The target was an ABM domain-containing protein from Pseudomonas, possibly a single domain of it.

Target sequence: MLVSAINTVEIHANQGRSNEVGTRLPRMLDVLNSTTPCVAYTFTASKHDNASWIVSGYWQSETQMQAHFSHPELTGFMELLWSGAISHIQFNSFVVDANEVT

Its site combined a helical, partly hydrophobic surface with an adjoining strand. The binder was a nanobody.

Starting binder: QVQLVESGGGLVQPGGSLRLSCAASGFNPSTSRPIFGGWFRQAPGQGLEAVAAIVGEDGTLYYADSVKGRFTISRDNSKNTLYLQMNSLRAEDTAVYYCAALIEFRGPLIDIPLYWGQGTLVTVSS

Structure prediction before any mutation:
């Protein structure tokens, strides 16, 4: 399966809120994996600070990635910010050369 | 370099009013736009609490239950400034108030960072 595009969300939880974030993220990703045409939606928790995550969506096409940015489940990231659970968030996307992904 | 600078904090008696401003600078408004603007507050020894936000280009408004009917958030896109009008202030509104913004930078790829201001102190004391 060929990945051509990736989107990421970098998240830092506020002190005392990392369990809340760590519980919420898997539930959000279960919905995104089941309701979008992504190859996968995953996250990696940082072992260094116990309060940081990189959430990554992997896509066969940039068009599919772009279309999902209107998905209602993505409002969950804004809800984390609104609730005061996170102090840092950064959204990015990348186009991947097919020959550089194994 | 993007900066958010709060102003308008100070000492006020209960029942009084203050207007906070958050001026954004260091980005090109023809190639970027705020997609979230909000106010958060933190009293000493307390967690960060959301106060009010404007979300999206259509400007959907959100308020914490504790401030509904007393506080009004607004923005002036021509000045890149977010405002918080605080009326009927109470002792429990005492906090450092921070503005935050998610700013979308136009380009072929997504780039949407969160920025924070330095904070402005509001003290409500008789």
């Amino acid at each position: 399966m060929l990945v051509s595009a990736i989107n990421t969300v970098e998240i830092h939880a506020n002190q005392g809120r990392s369990n809340e974030v760590g519980t919420r993220l898997p539930r959000m990703l279960d919905v995104l994996n089941s309701t979008t045409p992504c190859v996968a939606y995953t996250f990696t928790a940082s072992k260094h600070d116990n309060a940081s995550w990189i959430v990554s969506g992997y896509w066969q096409s940039e068009t599919q990635m772009q279309a999902h940015f209107s998905h209602p489940e993505l409002t969950g990231f804004m809800e984390l910010l609104w609730s005061g659970a996170i102090s840092h968030i950064q959204f990015n996307s990348f186009v991947v050369d097919a020959n550089e992904v194994t | 370099q993007v900066q958010l600078v709060e102003s308008g904090g100070g000492l006020v008696q209960p029942g009084g009013s203050l207007r906070l401003s958050c001026a954004a600078s260091g980005f090109n408004p023809s190639t970027s736009r705020p997609i979230f603007g909000g106010w958060f507050r933190q009293a000493p020894g307390q967690g960060l609490e959301a106060v009010a936000a404007i979300v999206g280009e259509d400007g959907t408004l959100y308020y914490a239950d504790s401030v509904k009917g007393r506080f009004t958030i607004s923005r002036d896109n021509s000045k890149n400034t977010l405002y918080l009008q605080m009326n009927s202030l109470r002792a429990e509104d005492t906090a450092v108030y921070y503005c935050a913004a998610l700013i979308e930078f136009r380009g072929p790829l997504i780039d949407i960072p969160l920025y924070w201001g330095q904070g402005t102190l509001v003290t409500v004391s008789s």

All structures and effects on binding here were computed predictions, plausible but never measured.

Initially, the binder's Phe36, Phe40, Ala50, Ala53, Tyr62 and Leu102 covered the target's helical residues Met78, Leu81 and Trp82. The binder's CDR3 loop ran along the target strand, Ser87 to Val95. Each variant mutated the baseline, meaning the best binder so far, beginning with the starting design.

## Variant 1

The variant with leucine in place of Ile110 and glycine in place of Ile112 lost much predicted binding strength against the baseline. Both CDR3 isoleucines had touched target Phe91 and formed backbone hydrogen bonds with the strand. The variant could not be placed reliably. Glycine plausibly removed packing and loosened the backbone, although the leucine may also have contributed.

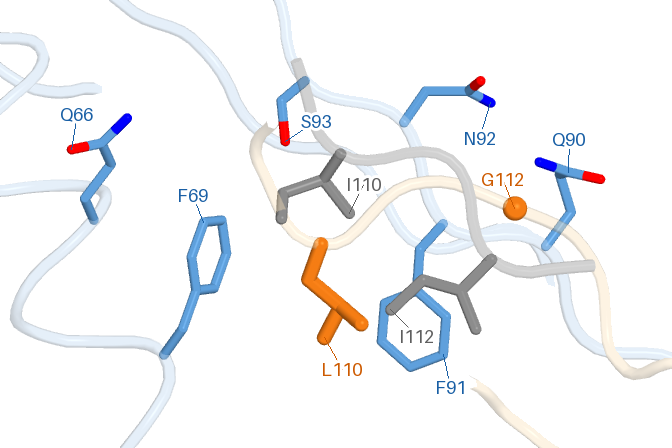
Leucine in place of Ile110 and glycine in place of Ile112 near target Phe69 and Phe91, with old side chains gray, new ones orange and target residues blue. Throughout, dashed lines are the polar contacts of just the one model drawn; the text follows the consensus of the predictions, so the two can differ.

## Variant 2

With phenylalanine in place of Ala53, glutamine in place of Leu109 and phenylalanine in place of Ile112, the modelled interaction was severely undermined. Ala53, in CDR2, had met target Trp82, while Leu109 and Ile112 had lain along the strand. No dependable complex emerged, so crowding by the new rings remained a guess.

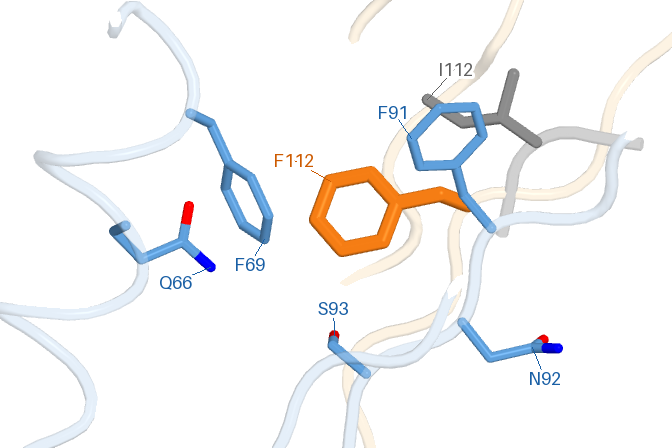
Phenylalanine in place of Ile112, near target Phe69 and Phe91.

## Variant 3

The computed outcome of lysine in place of Pro108 and asparagine in place of Asp111, both in CDR3, was strongly negative for binding. Lysine formed a salt bridge with target Glu62, which proline had only grazed. Asparagine kept the hydrogen bond to target Gln90 and added backbone bonds along the strand. However, binder Ile110 stopped packing against target Phe69, Phe91 and Asn92, perhaps outweighing those polar gains.

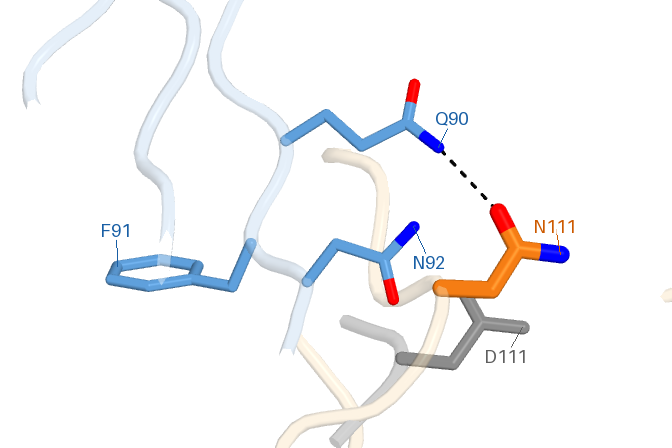
Asparagine in place of Asp111, near target Gln90, Phe91 and Asn92.

## Variant 4

The predicted interaction of the variant with glutamate in place of Pro108 and phenylalanine in place of Leu109 was far weaker than the baseline's. Glutamate hardly reached target Gln66. Whereas leucine had rested on target Ser93 and Phe94, phenylalanine met Phe69 and Phe91 and bonded to Ser93 through its backbone. It apparently displaced binder Ile110, which lost the same packing as in variant 3.

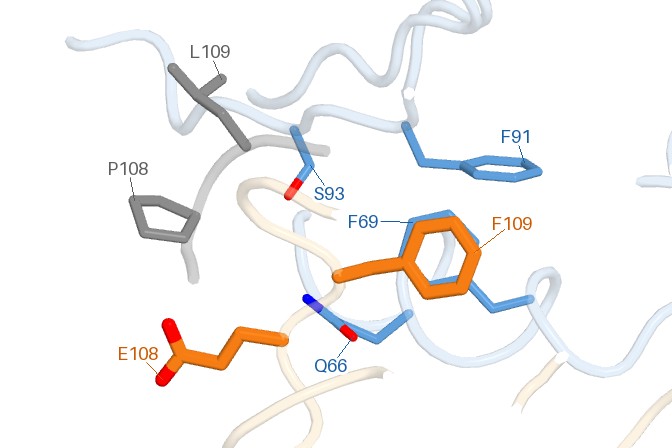
Glutamate in place of Pro108 and phenylalanine in place of Leu109 near target Gln66, Phe69 and Phe91, with the old binder overlaid on the new pose.

## Variant 5

Once proline stood in place of Asp111 and arginine in place of Pro113, predicted binding was greatly weakened. Arginine lay against target His88 and Gln90, where the old proline had made little contact. The new proline, lacking a polar side chain, gave up aspartate's hydrogen bond to Gln90. Binder Ile110 again came away from target Phe69, Phe91 and Asn92.

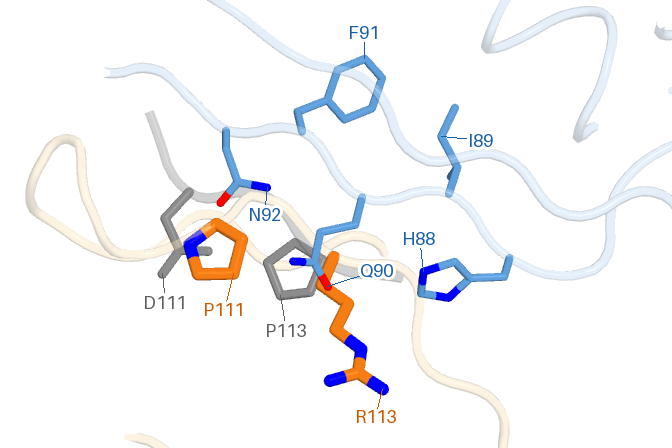
Proline in place of Asp111 and arginine in place of Pro113, along target His88 to Asn92.

## Variant 6

Arginine in place of Pro108, alone, was computed to be strongly negative for binding. Proline had only brushed target Glu62 and Gln66, and the variant's position was too uncertain for contacts to explain the loss.

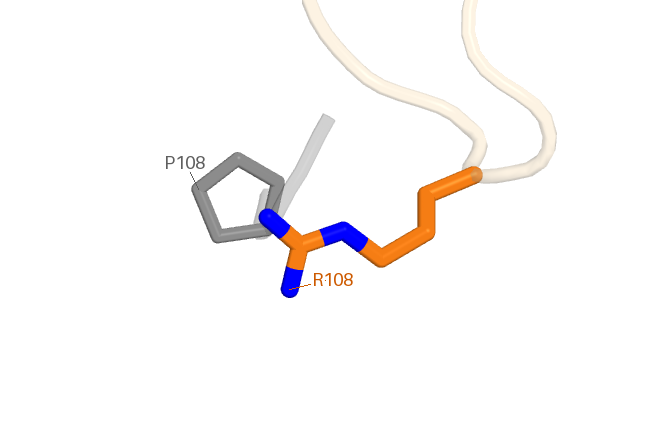
Arginine in place of Pro108, overlaid on the earlier design's pose, with no target residue close enough to draw.

## Variant 7

The variant with glutamate in place of Pro113 lost predicted strength against the baseline. Like proline, glutamate only skimmed target Ile89 and Gln90. The cost seemed indirect: binder Leu102 lost its packing with target Phe91, and binder Ile110 with target Asn92 and Ser93.

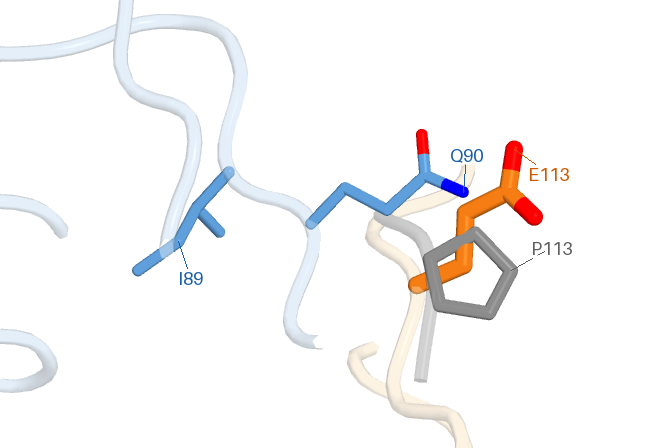
Glutamate in place of Pro113, near target Ile89 and Gln90.

## Variant 8

With arginine in place of Pro108 and lysine in place of Pro113, the modelled interaction was undermined. Both reached further than the prolines, arginine forming a salt bridge with target Glu62 and lysine resting on target Gln90. Yet binder Leu102 and Ile110 both left target Phe91, and Ile110 also left Asn92, suggesting that the new contacts came at the expense of existing packing.

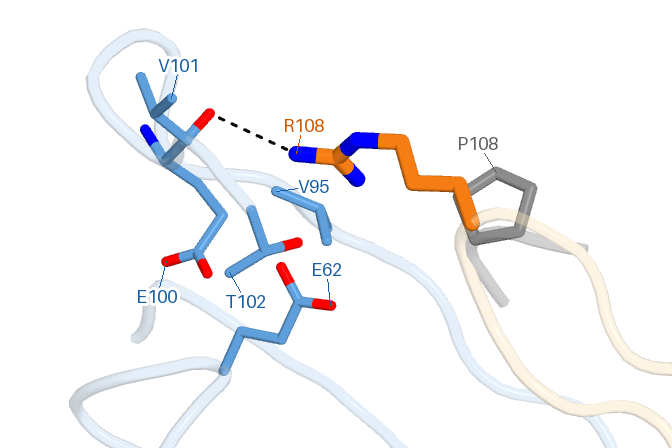
Arginine in place of Pro108, near target Glu62 and Val95.

## Variant 9

Valine in place of Tyr62, asparagine in place of Pro108 and tyrosine in place of Ile110 gave a computed outcome far below the baseline. Tyr62, in CDR2, had helped cover target Trp82, and Ile110 had fitted against target Phe69 and Phe91. Shrinking one and enlarging the other might have spoiled both fits, but there was no trustworthy pose to check.

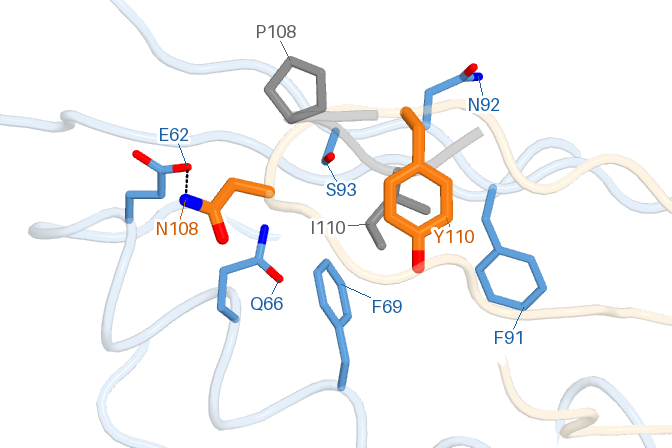
Tyrosine in place of Ile110 and asparagine in place of Pro108, near target Glu62, Phe69 and Phe91.

## Variant 10

The variant with arginine in place of Pro108, asparagine in place of Asp111 and glutamate in place of Pro113 gained predicted strength and became the baseline. Arginine formed a salt bridge with target Glu62. Asparagine hydrogen-bonded to target Asn92, while glutamate took over aspartate's former partner, Gln90. Binder Leu102 gained target Leu81 and binder Leu109 gained target Val95, although some packing on target Phe69 and Phe91 was lost.

The arginine and glutamate had each been unfavorable alone, and the asparagine had appeared in a losing pair, so the benefit probably depended on the combination.

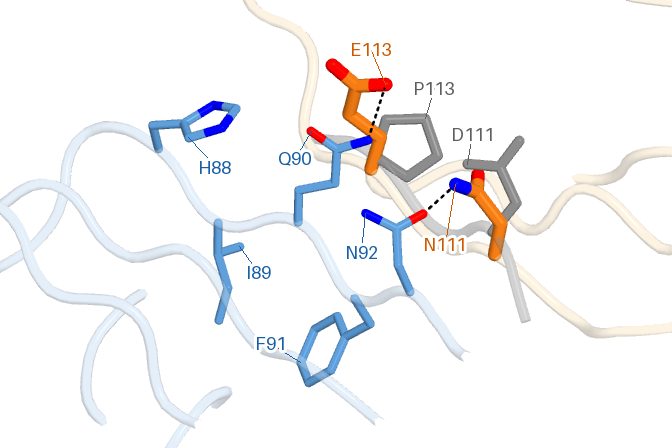
Asparagine in place of Asp111 and glutamate in place of Pro113, near target Gln90 and Asn92.

## Variant 11

Once aspartate stood in place of Asn28 and alanine in place of Ser32, the predicted interaction was strengthened, and both mutations were carried forward. Neither CDR1 position touched the target steadily, before or after. Elsewhere, binder Ile110 regained target Phe69 and showed backbone pairing with Ser93, while binder Glu113 settled against target His88. Any influence was presumably indirect.

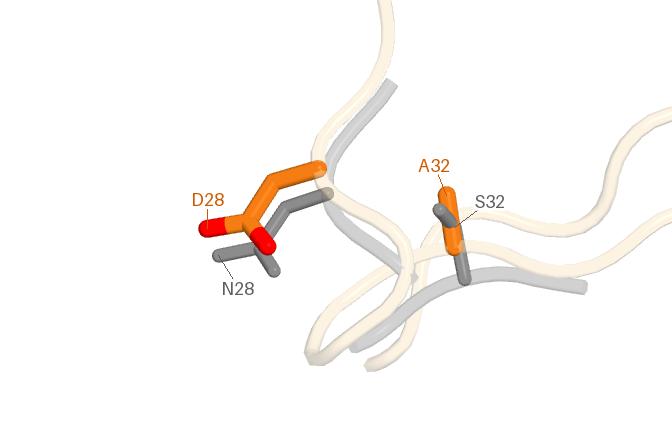
Aspartate in place of Asn28 and alanine in place of Ser32, with no target residue near enough to draw.

## Variant 12

Arginine in place of Glu104 was computed to be positive for binding, and this variant became the baseline. Neither side chain at this CDR3 position made lasting contact with the target, though binder Arg108 now packed against target Glu62. The charge reversal may have altered the loop's shape or electrostatics, but the contacts offered little explanation.

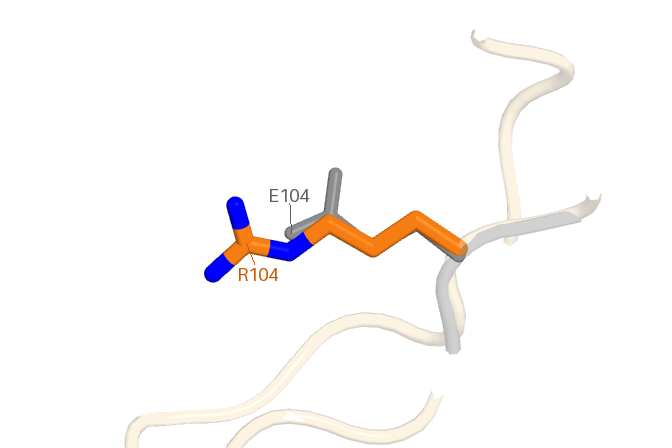
Arginine in place of Glu104, with no target residue within drawing range.

## Variant 13

The variant with leucine in place of Ile112 and tyrosine in place of Glu113 lost predicted strength against the baseline. Leucine kept both backbone pairing and packing with target Phe91. Tyrosine stayed on target Gln90 but traded contact with His88 for a hydrogen bond to Asn92. Binder Leu102, Leu109 and Ile110 each lost some packing, suggesting a poorer fit for the loop overall.

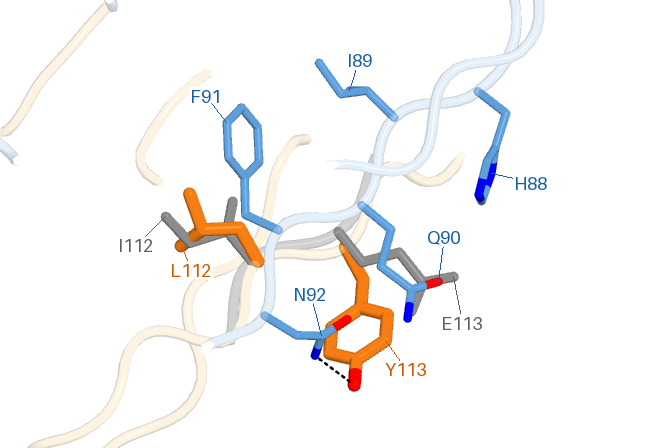
Leucine in place of Ile112 and tyrosine in place of Glu113, along target His88 to Asn92.

## Variant 14

With lysine in place of Arg108, isoleucine in place of Leu109 and lysine in place of Glu113, modelled binding was weakened. Lys108 made no salt bridge with target Glu62, and Ile109 scarcely met target Ser93, whereas leucine had covered Ser93 and Val95. Lys113 retained glutamate's contacts with target His88 and Gln90. No single mutation could be blamed.

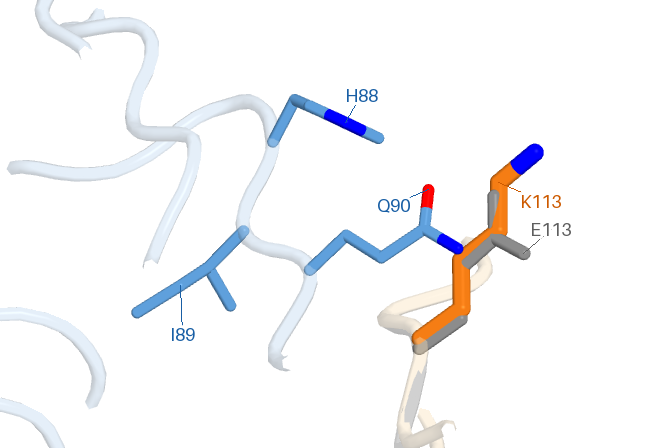
Lysine in place of Glu113, near target His88, Ile89 and Gln90.

## Variant 15

The computed outcome of threonine in place of Arg108 was about flat for binding, and the baseline stayed. Threonine gave up the salt bridge to target Glu62 and the backbone hydrogen bond to Gln66, while binder Ile110 gained packing on target Ser93. The salt bridge therefore seemed dispensable in this background.

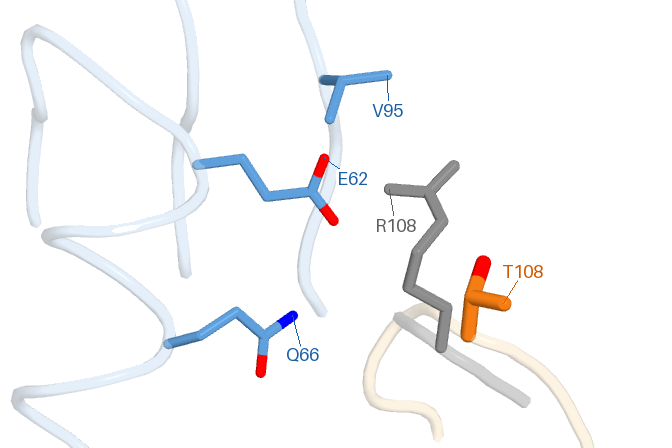
Threonine in place of Arg108, near target Glu62, Gln66 and Val95.

## Variant 16

The variant with tyrosine in place of Arg108 roughly kept the baseline's predicted strength and was not carried forward. Tyrosine lay against target Glu62 and hydrogen-bonded to it, and binder Ile110 again added packing on target Ser93. A neutral hydrogen-bond donor apparently served as well as a charged one.

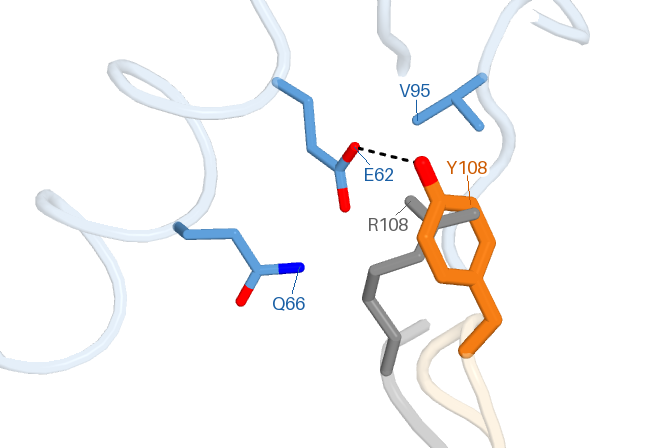
Tyrosine in place of Arg108, near target Glu62, Gln66 and Val95.

## Variant 17

Once valine stood in place of Leu102 and histidine in place of Arg108, the predicted interaction was badly undermined. The shorter valine, in CDR3, kept target Met78 but no longer reached Leu81. Histidine replaced the salt bridge to target Glu62 with a hydrogen bond. Binder Phe40 also lost target Trp82, and binder Ile110 lost target Phe91. Since position 108 had tolerated threonine and tyrosine, valine was the likelier cause, though it was never tested alone.

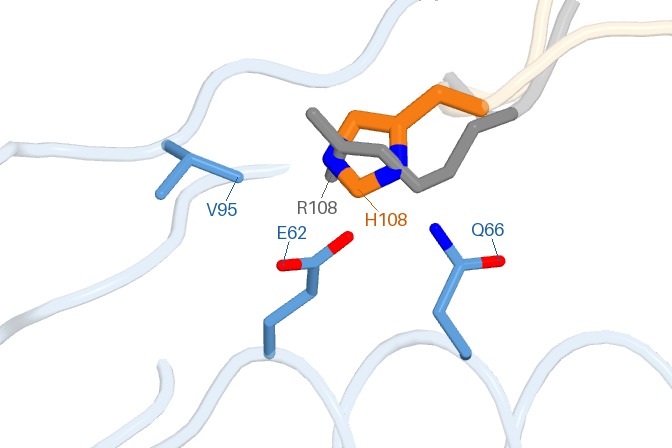
Histidine in place of Arg108, near target Glu62, Gln66 and Val95.

## Variant 18

Against the baseline, glycine in place of Arg108 was computed to be negative for binding. The backbone hydrogen bond to target Gln66 survived, but contact with Glu62 vanished. Threonine had shed that contact without evident cost, so glycine's extra flexibility was the more plausible reason.

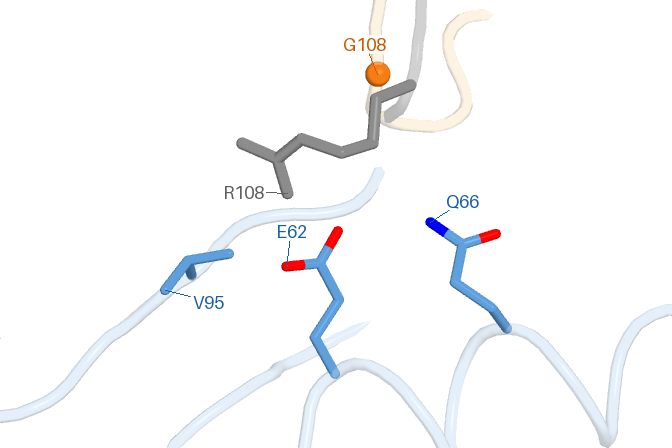
Glycine in place of Arg108, near target Glu62, Gln66 and Val95.

## The best design and what the target favored

Variant 12 was the best overall, with far better predicted binding than the start. It carried Asp28, Ala32, Arg104, Arg108, Asn111 and Glu113.

Final binder: QVQLVESGGGLVQPGGSLRLSCAASGFDPSTARPIFGGWFRQAPGQGLEAVAAIVGEDGTLYYADSVKGRFTISRDNSKNTLYLQMNSLRAEDTAVYYCAALIRFRGRLINIELYWGQGTLVTVSS

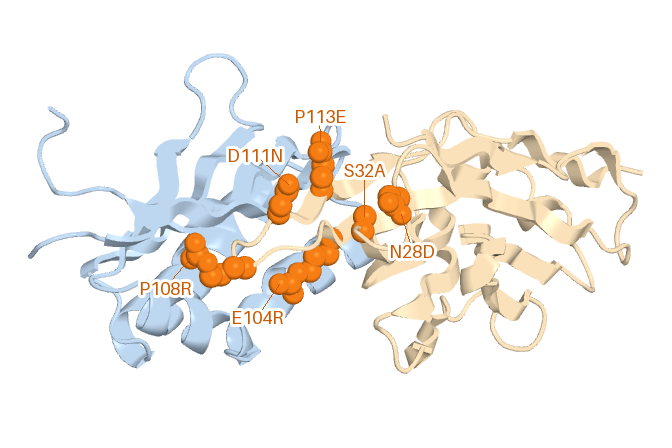
The whole final complex, with the target pale blue, the binder pale orange and side chains differing from the start as orange spheres.

The predictions favored a binder that covered target Met78, Leu81 and Trp82 with aromatic and aliphatic side chains, here Phe36, Phe40, Ala50, Ala53, Tyr62 and Leu102. They also favored backbone pairing of binder Ile110, Ile112 and Leu114 with target Ser93, Phe91 and Ile89, respectively. These branched hydrophobic residues and binder Leu109 supplied packing along the strand, while binder Trp116 hydrogen-bonded to the backbone of target Ser87.

Between the hydrophobic positions, the predictions favored polar Asn111 and Glu113 when introduced together with Arg108. In the best design, binder position 108 also accepted threonine or tyrosine, but glycine was disfavored. The predictions argued against disturbing binder Leu102, Leu109, Ile110 or Ile112, since every variant that changed one fared worse, though always alongside other mutations. They also argued against counting on a new salt bridge or hydrogen bond without checking the packing of the whole loop.